The target is EDC23_2505, a YcgL domain-containing protein from Thiohalophilus: MNAVSCYVYRSRRKPGTYVYLPVENDWSDVPEHIQQILGETEQFLELALTPERQLALCTGADVIAAIQEQGFYLQMPPGDKSVTSL

The starting design is an antibody Fv: VH: QVQLVQSGAEVKKPGSSVKVSCKASGGTFRSYFIHWVRQAPGQGLEWMGEINFLSRSTDYNQRFKGRVTITADESTSTAYMELSSLRSEDTAVYYCARQDITDTGTGLEIWGQGTLVTVSS VL: DIVMTQTPLSLSVTPGQPASISCRSSQSVLNFVFGDSLHWYLQKPGQSPQLLIYEASNRFSGVPDRFSGSGSGTDFTLKISRVEAEDVGVYYCMQGPEFTATFGQGTKLEIK

The two are predicted to dock like this:
């Protein structure tokens, strides 16, 4: 599988929290309550992501699967449950 | 092949302001940060702040208490750092440095040549 | 603010001998995307700083393989396996940047 473009946003309100989007600045698939918890964000990184890519806490495959299933990938600091309690 | 070229040396009086430019040449710019780092004579490196060219967000070292303003002009690929209310201890070489925010995850890869700012009465 | 502490602050080395510089942070420098956001720079006399090592252990392009970085969390080390005359200068560690960045005090390396 070739690389997938991802646009990574970091949260100022919750440092260490990142959202990966498949389309630049398109938050339409991100639930409103998650957006409210994240508060103000800024684009931090643009990735060409392969399934084999090793990230600090996950793999490229994890991110790609989440994007395919729900339209975004949310990376919280380890142990932070404030956003994942859907 | 990407270079950062800074404006020339400046001599300033206490209480005035200085604005240093940092122009990127060569290559293309997508997602990156420009950082400003200063070095007083005989001293170490001190981070002043950054600007994200993509989001236009800025972040500053609180030590400067709002005396520093970092701006950018994407059309000319130029960043600016303005330091106001100058004091003699602001005498330093001011560097701009570039961090690419691509998938390599990096430090400050490319540095300008430095701009000497001398503050004296 | 994260405080970065380098040891030693000064180092005098015979050419061909190894050198080791330590950098300790007051708190974790882990970035949850890239890993440890700890970088090493060399400032040669009269020059701008240049990147040597990024993300604790990755050699930047064009940096000789006698330079290596290691460590994690809060404790990091830069090693030069065989010091050469061109390695003279001041070495800095830096944490970040994630909204802020902090340099260590610097380690001056001289040839004796």
């Amino acid at each position: 599988m070739n690389a997938v473009s991802c646009y990574v946003y970091r949260s100022r309100r919750k440092p260490g929290t990142y959202v990966y989007l498949p389309v630049e600045n398109d938050w339409s698939d991100v639930p409103e309550h998650i957006q409210q918890i994240l508060g103000e964000t800024e684009q931090f990184l643009e990735l060409a992501l392969t399934p084999e890519r090793q990230l600090a806490l996950c793999t490229g495959a994890d991110v790609i699967a989440a994007i395919q299933e729900q339209g975004f990938y949310l990376q919280m600091p380890p142990g932070d449950k404030s956003v994942t309690s859907l | 092949q990407v270079q950062l070229v800074q404006s020339g040396a400046e001599v300033k009086k206490p209480g005035s302001s200085v604005k240093v430019s940092c122009k990127a040449s060569g290559g293309t710019f997508r997602s990156y940060f420009i950082h400003w780092v200063r070095q007083a004579p005989g001293q170490g490196l001190e981070w002043m702040g950054e600007i994200n060219f993509l989001s236009r967000s800025t972040d500053y070292n609180q030590r400067f208490k709002g005396r520093v303003t970092i701006t950018a002009d994407e059309s000319t690929s130029t960043a600016y750092m303005e330091l106001s209310s100058l004091r003699s201890e602001d005498t330093a070489v001011y560097y701009c440095a570039r961090q690419d925010i691509t998938d390599t995850g990096t430090g400050l890869e490319i540095w300008g040549q430095g701009t000497l700012v001398t503050v004296s009465s | 603010d994260i405080v970065m502490t380098q040891t030693p602050l000064s180092l005098s080395v015979t050419p061909g001998q190894p050198a080791s510089i330590s950098c300790r942070s007051s708190q974790s420098v882990l970035n949850f995307v890239f890993g440890d956001s700890l970088h090493w720079y060399l400032q040669k006399p009269g020059q701008s700083p240049q990147l040597l090592i990024y993300e604790a252990s990755n050699r930047f392009s064009g940096v000789p393989d006698r330079f290596s970085g290691s460590g994690s969390g809060t404790d990091f080390t830069l090693k030069i396996s065989r010091v050469e005359a061109e390695d003279v200068g001041v070495y800095y560690c830096m944490q970040g940047p994630e909204f802020t960045a902090t340099f260590g005090q610097g380690t001056k390396l001289e040839i004796k």

Everything said here about structure and binding comes from computed predictions, not measurements. Numbering is sequential along each chain, and antibody residues are marked VH or VL.

The Fv sits across the target's strands and adjoining loops. VH Phe33, VH Ile101 and VL Phe34 gather around target Phe44. VH Glu50 and VH Asp59 form salt bridges to target Arg10, the latter also to Arg12, and VL Phe99 lies against both arginines. CDR-L1 reaches over target Tyr18 to Ala56 and Leu57.

Is there any binding benefit from VH Ser31Met? No benefit and no harm are predicted. In CDR-H1, serine grazes target Gln43 and Glu46, while methionine rests against Gln43. That closer contact earns nothing, so serine stays.

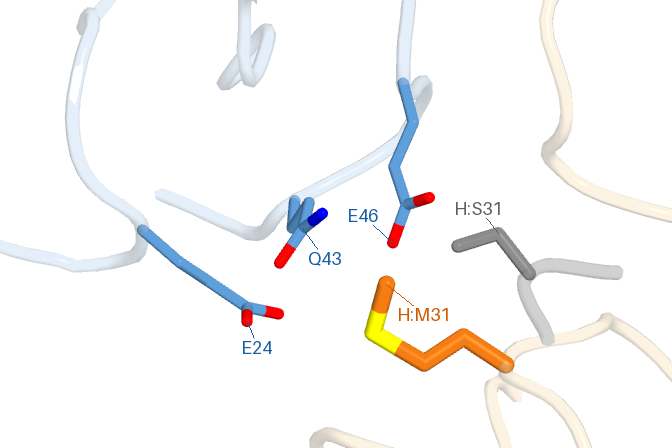
VH Ser31Met, with the old side chain gray, the new one orange, and target Glu24, Gln43 and Glu46 blue. The close-ups each come from a single predicted structure, whose polar contacts are dashed; only those that persist from model to model count as bonds in the text.

Would we expect VH Thr58Tyr to bind less well than the starting design? No, comparable binding is expected. Either side chain at this CDR-H2 position only brushes target Arg12, and the swap is set aside.

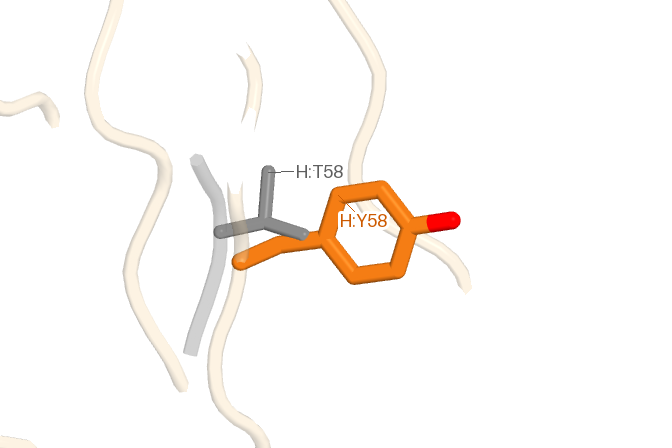
VH Thr58Tyr, with no target residue near enough to draw.

Where does VL Phe99Ser belong: stronger binder, weaker binder or no change? It is predicted to be a far weaker binder. The CDR-L3 phenylalanine lies against target Arg10 and Arg12, and serine is probably too small to replace that surface. The variant cannot be placed reliably, so its contacts are unknown.

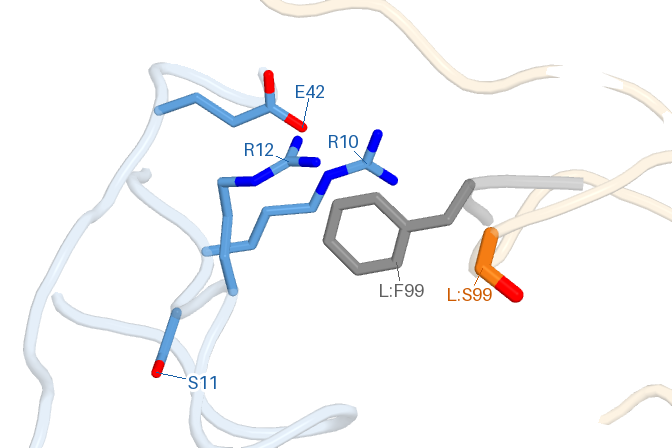
VL Phe99Ser beside target Arg10, Ser11, Arg12 and Glu42.

Is VL Phe34Asp affinity-enhancing, affinity-reducing or neutral? Neutral, by prediction, and it is not kept. In CDR-L1, phenylalanine touches target Phe44 and Leu45, and aspartate only Leu45. Hydrogen bonds to target Glu42 and Tyr18 disappear elsewhere, but new packing, including VL Asn31 against target Phe44, may compensate.

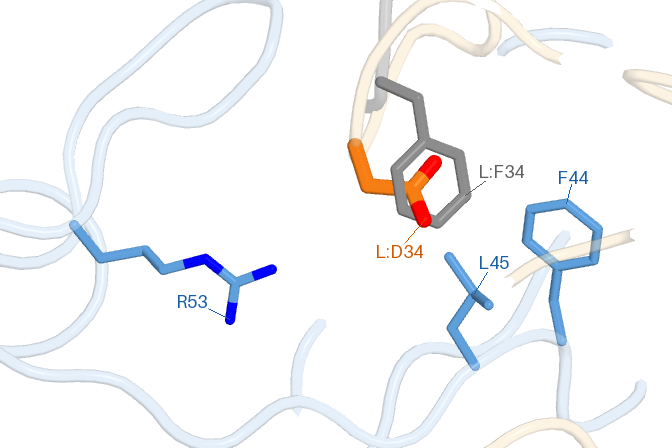
VL Phe34Asp with target Phe44, Leu45 and Arg53.

Does binding gain anything from VL Glu98Ser? Neither gain nor loss is predicted. The CDR-L3 glutamate hydrogen-bonds to target Tyr18 and the Gly16 backbone, whereas serine just skims target Arg10. Those bonds may add little because water competes for the same groups. Glutamate remains.

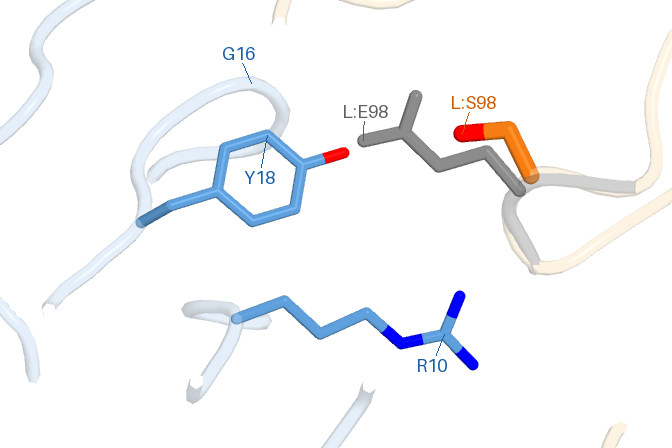
VL Glu98Ser near target Arg10, Gly16 and Tyr18.

Is weaker binding predicted for VH Phe33Trp? No, the prediction is about level. Both CDR-H1 rings meet target Arg10, but tryptophan trades target Phe44 for Glu42, while VL Val33 picks up target Leu45. It looks like an even exchange, and phenylalanine stays.

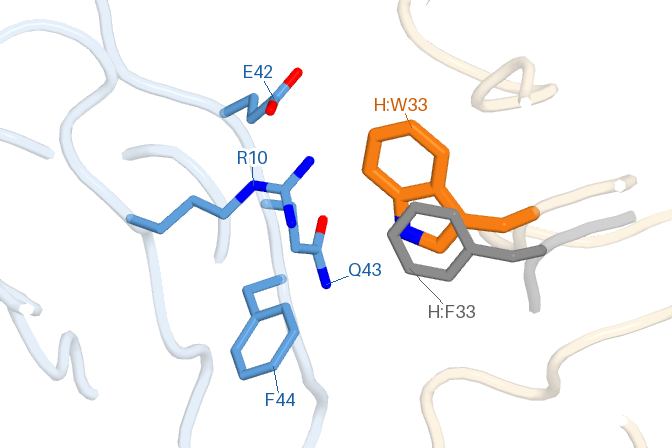
VH Phe33Trp among target Arg10, Glu42, Gln43 and Phe44.

Does VL Gly96Asn make a stronger binder, a weaker one or no difference? A stronger one is predicted, and it becomes the best design so far. Neither residue holds a lasting contact with the target, so contacts do not explain this. Replacing a flexible glycine might steady CDR-L3, but that is conjecture.

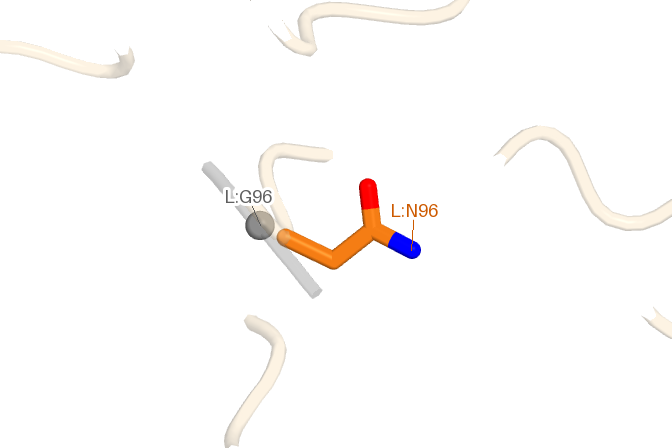
VL Gly96Asn, with no target residue within drawing range.

How should we class VH Ser57Phe: raising affinity, lowering it or neutral? It raises predicted affinity and is carried forward with VL Asn96. The CDR-H2 serine scarcely reaches target Arg12 and Glu42, while phenylalanine lies against both and Glu40. Charged side chains have hydrocarbon stems, and covering them plausibly outweighs a salt bridge lost between VH Arg30 and target Glu24.

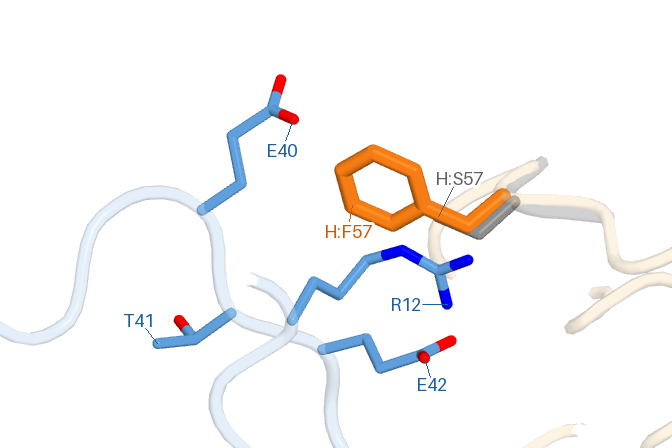
VH Ser57Phe with target Arg12, Glu40, Thr41 and Glu42.

Is any benefit to be had from VL Val33Trp? None; it is a predicted liability. The CDR-L1 valine touches target Tyr18 and shares a backbone hydrogen bond with Ala56. Tryptophan loses that bond but adds target Tyr20, Phe44, Leu45 and Leu55, hydrogen-bonding to Tyr20. Its bulk seems to shift the interface: although other salt bridges form, VH Glu50 loses its bridge to target Arg10, and VH Ile101 its backbone bond to target Glu46.

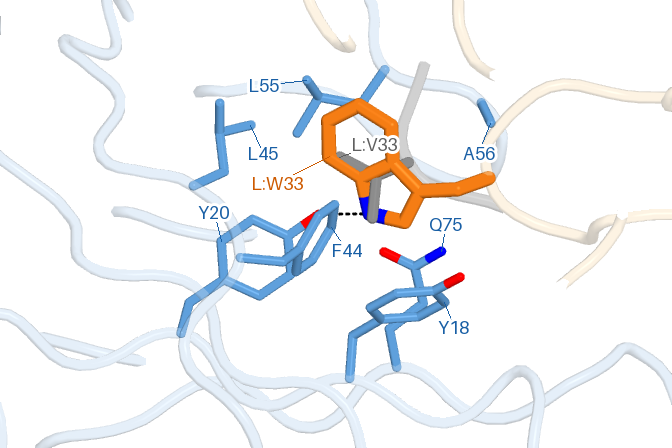
VL Val33Trp amid target Tyr18, Tyr20, Phe44, Leu45, Leu55 and Ala56.

Would you expect VL Phe32Ala to bind less well than the best design so far? No, similar binding is computed. The CDR-L1 phenylalanine spans target Gly16, Leu57, Pro77 and Pro78, with a backbone hydrogen bond to Gln75, while alanine meets only Tyr18. The bond from VH Ile101 to target Glu46 also goes. The ring stays, though its broad contact appears dispensable.

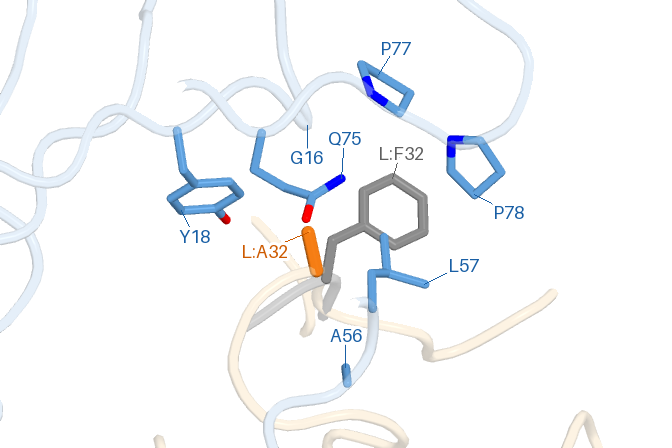
VL Phe32Ala with target Gly16, Tyr18, Leu57, Gln75, Pro77 and Pro78.

Stronger, weaker or unchanged: which fits VL Asn31Val? Weaker, in the prediction. This CDR-L1 asparagine hydrogen-bonds to target Tyr18 and leans on Phe44. Valine's side chain cannot make that bond and meets target Leu57 instead. VH Ile101 and VH Thr106 also lose contacts along the target strand from Gln43 to Glu46, suggesting that asparagine helps seat both chains.

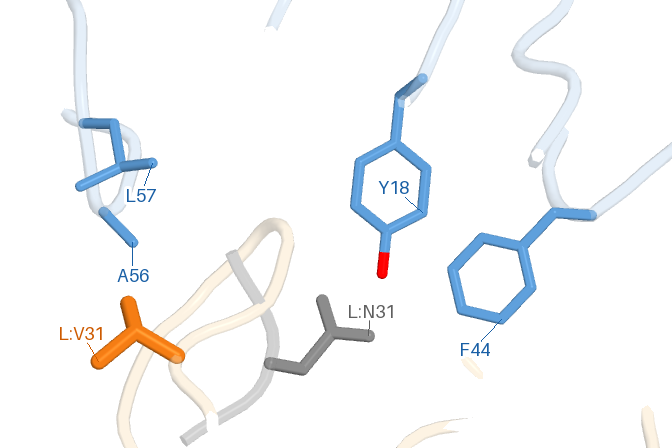
VL Asn31Val near target Tyr18, Phe44, Ala56 and Leu57.

Does VL Phe34Leu enhance affinity, reduce it or leave it alone? It enhances modelled affinity and joins the best design so far. Leucine keeps the same partners, target Phe44 and Leu45, and neighbouring VL Val33 now reaches target Leu45 too. The smaller hydrophobic side chain may let the loop settle more snugly.

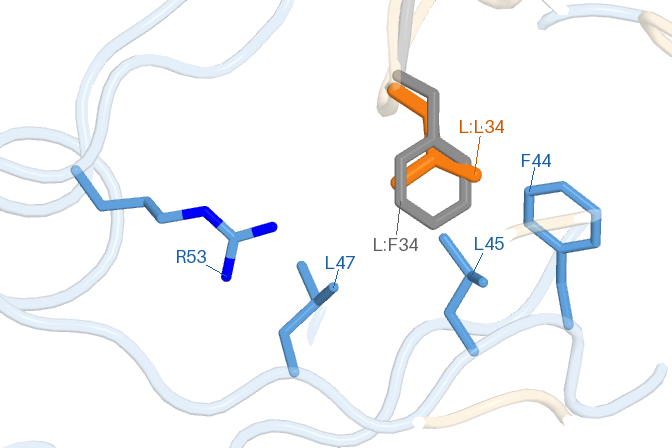
VL Phe34Leu beside target Phe44, Leu45, Leu47 and Arg53.

Does VL Leu30Phe help binding? It is predicted neither to help nor to hurt. Leucine in CDR-L1 grazes target Ala56, and phenylalanine settles against Ala56 and Leu57. VL Glu98 meanwhile loses its bond to target Gly16, and the swap is not adopted.

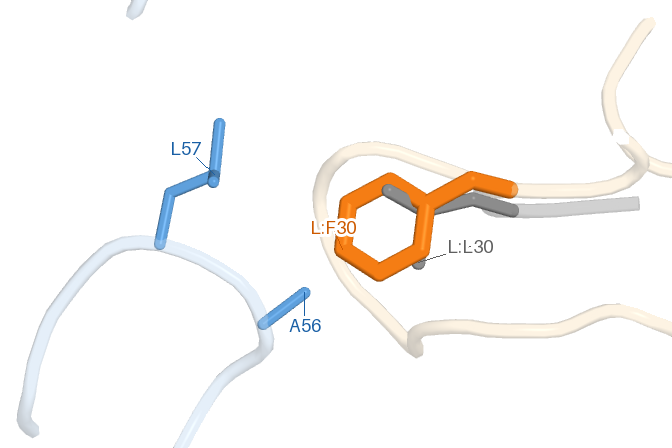
VL Leu30Phe with target Ala56 and Leu57.

Would one expect poorer binding from VL Leu34Gly? Yes, far weaker binding is predicted. Glycine gives up target Phe44 and Leu45 and only brushes Ala56. VL Phe32 moves onto target Tyr18 and Phe44, while CDR-H3 loses contacts with target Gln43, Phe44 and Glu46. Since even aspartate matches phenylalanine here in an earlier variant, the likely trouble is having no side chain to reach target Leu45.

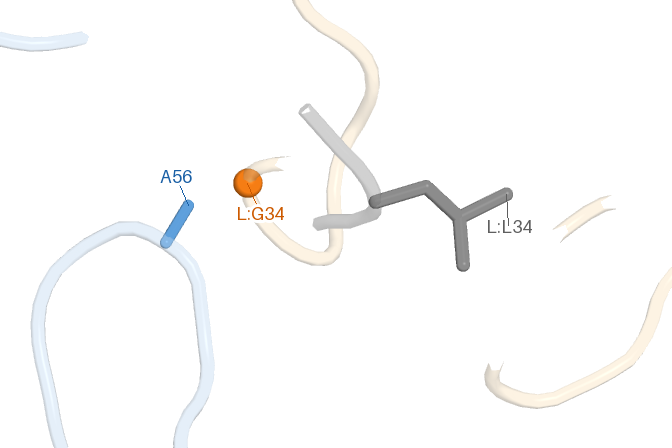
VL Leu34Gly near target Ala56, with the old binder laid onto the new pose.

Which bin takes VH Thr106Ala: stronger, weaker or no change? No change is predicted. The CDR-H3 threonine touches target Phe44, alanine has no persistent partner, and VL Glu98 loses its bond to target Gly16. Neither contact seems to carry much weight, and threonine is retained.

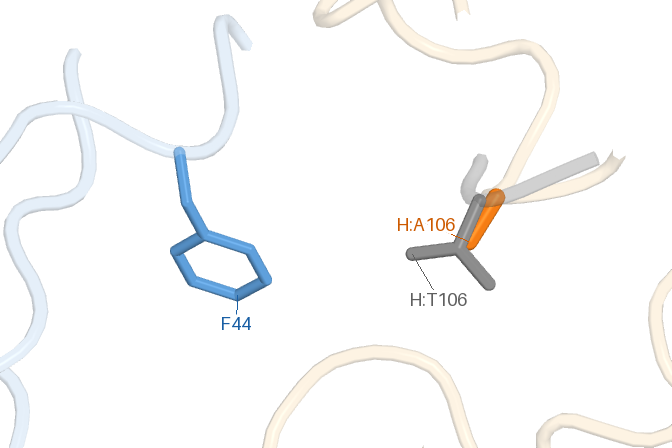
VH Thr106Ala beside target Phe44.

Is VH Phe57Leu favorable, unfavorable or neutral for affinity? Neutral, as computed. Leucine covers target Arg12, Glu40 and Glu42 just as the ring does, so the advantage over serine probably comes from nonpolar bulk rather than aromaticity. Phenylalanine is kept.

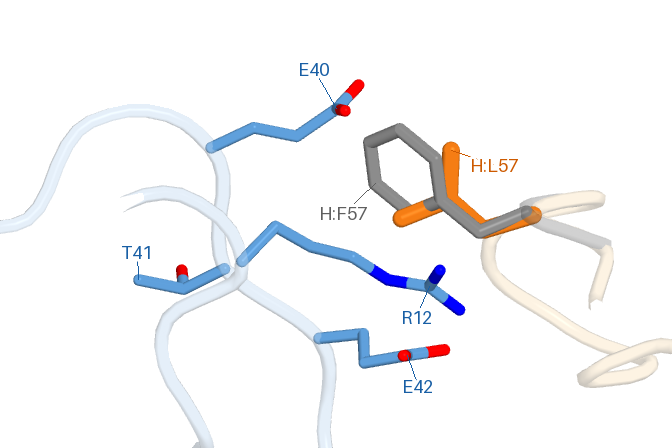
VH Phe57Leu with target Arg12, Glu40, Thr41 and Glu42.

Is there a binding benefit in VH Ile101Arg? None is predicted, nor any harm. The CDR-H3 arginine keeps target Phe44, exchanges Gln43 for Leu45, and preserves the backbone bond to Glu46, while VH Leu54 takes up target Gln43. Arginine's long stem can apparently stand in for isoleucine, which remains.

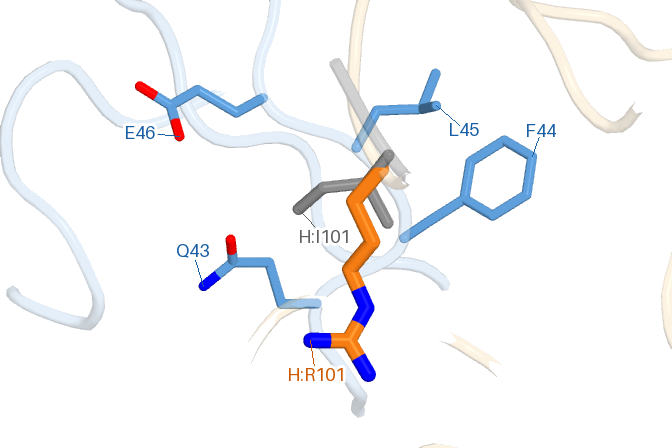
VH Ile101Arg along target Gln43, Phe44, Leu45 and Glu46.

Should VH Asn52Ser be expected to weaken binding? No, comparable binding is expected. The CDR-H2 asparagine hydrogen-bonds to target Glu42 and the Gln43 backbone, whereas serine hardly reaches Glu42. These bonds appear to bring little net gain, and the design is left as it is.

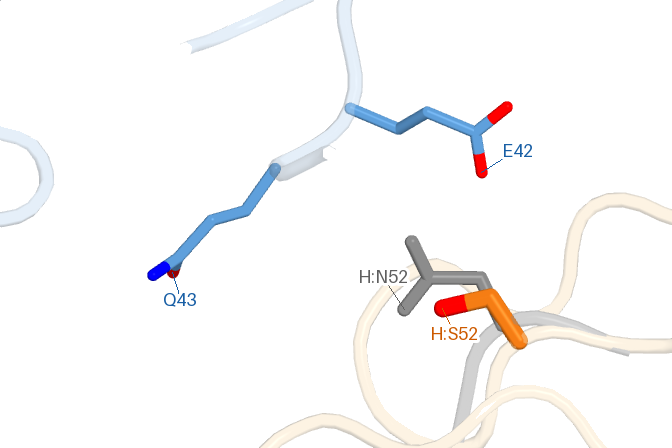
VH Asn52Ser near target Glu42 and Gln43.

The best design overall, predicted to bind far better than the start and with a confidently modelled interface, is VH Ser57Phe + VL Phe34Leu + VL Gly96Asn: VH: QVQLVQSGAEVKKPGSSVKVSCKASGGTFRSYFIHWVRQAPGQGLEWMGEINFLSRFTDYNQRFKGRVTITADESTSTAYMELSSLRSEDTAVYYCARQDITDTGTGLEIWGQGTLVTVSS VL: DIVMTQTPLSLSVTPGQPASISCRSSQSVLNFVLGDSLHWYLQKPGQSPQLLIYEASNRFSGVPDRFSGSGSGTDFTLKISRVEAEDVGVYYCMQNPEFTATFGQGTKLEIK

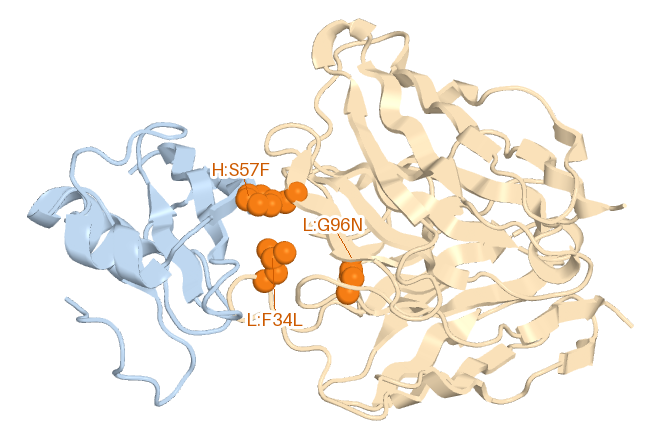
The final complex, with the target pale blue, the binder pale orange and side chains that differ from the start as orange spheres.

What, then, does this target want? The predictions favor well-fitted packing on two patches. Around target Arg10, Arg12, Glu40 and Glu42, they favor phenylalanine at VL 99 and a sizeable nonpolar residue, phenylalanine or leucine, at VH 57. Around target Tyr18, Phe44 and Leu45, they favor a hydrogen-bonding asparagine at VL 31, a compact valine at VL 33 and leucine at VL 34. They also prefer asparagine to glycine at VL 96, for reasons the contacts leave open.

The swaps to avoid, by the same predictions, are above all serine at VL 99 and glycine at VL 34, followed by tryptophan at VL 33 and valine at VL 31. Extra packing at VH 31 or VL 30 brings no predicted reward, and the side-chain hydrogen bonds of VH Asn52 or VL Glu98 can be given up, one residue at a time, at little expected cost.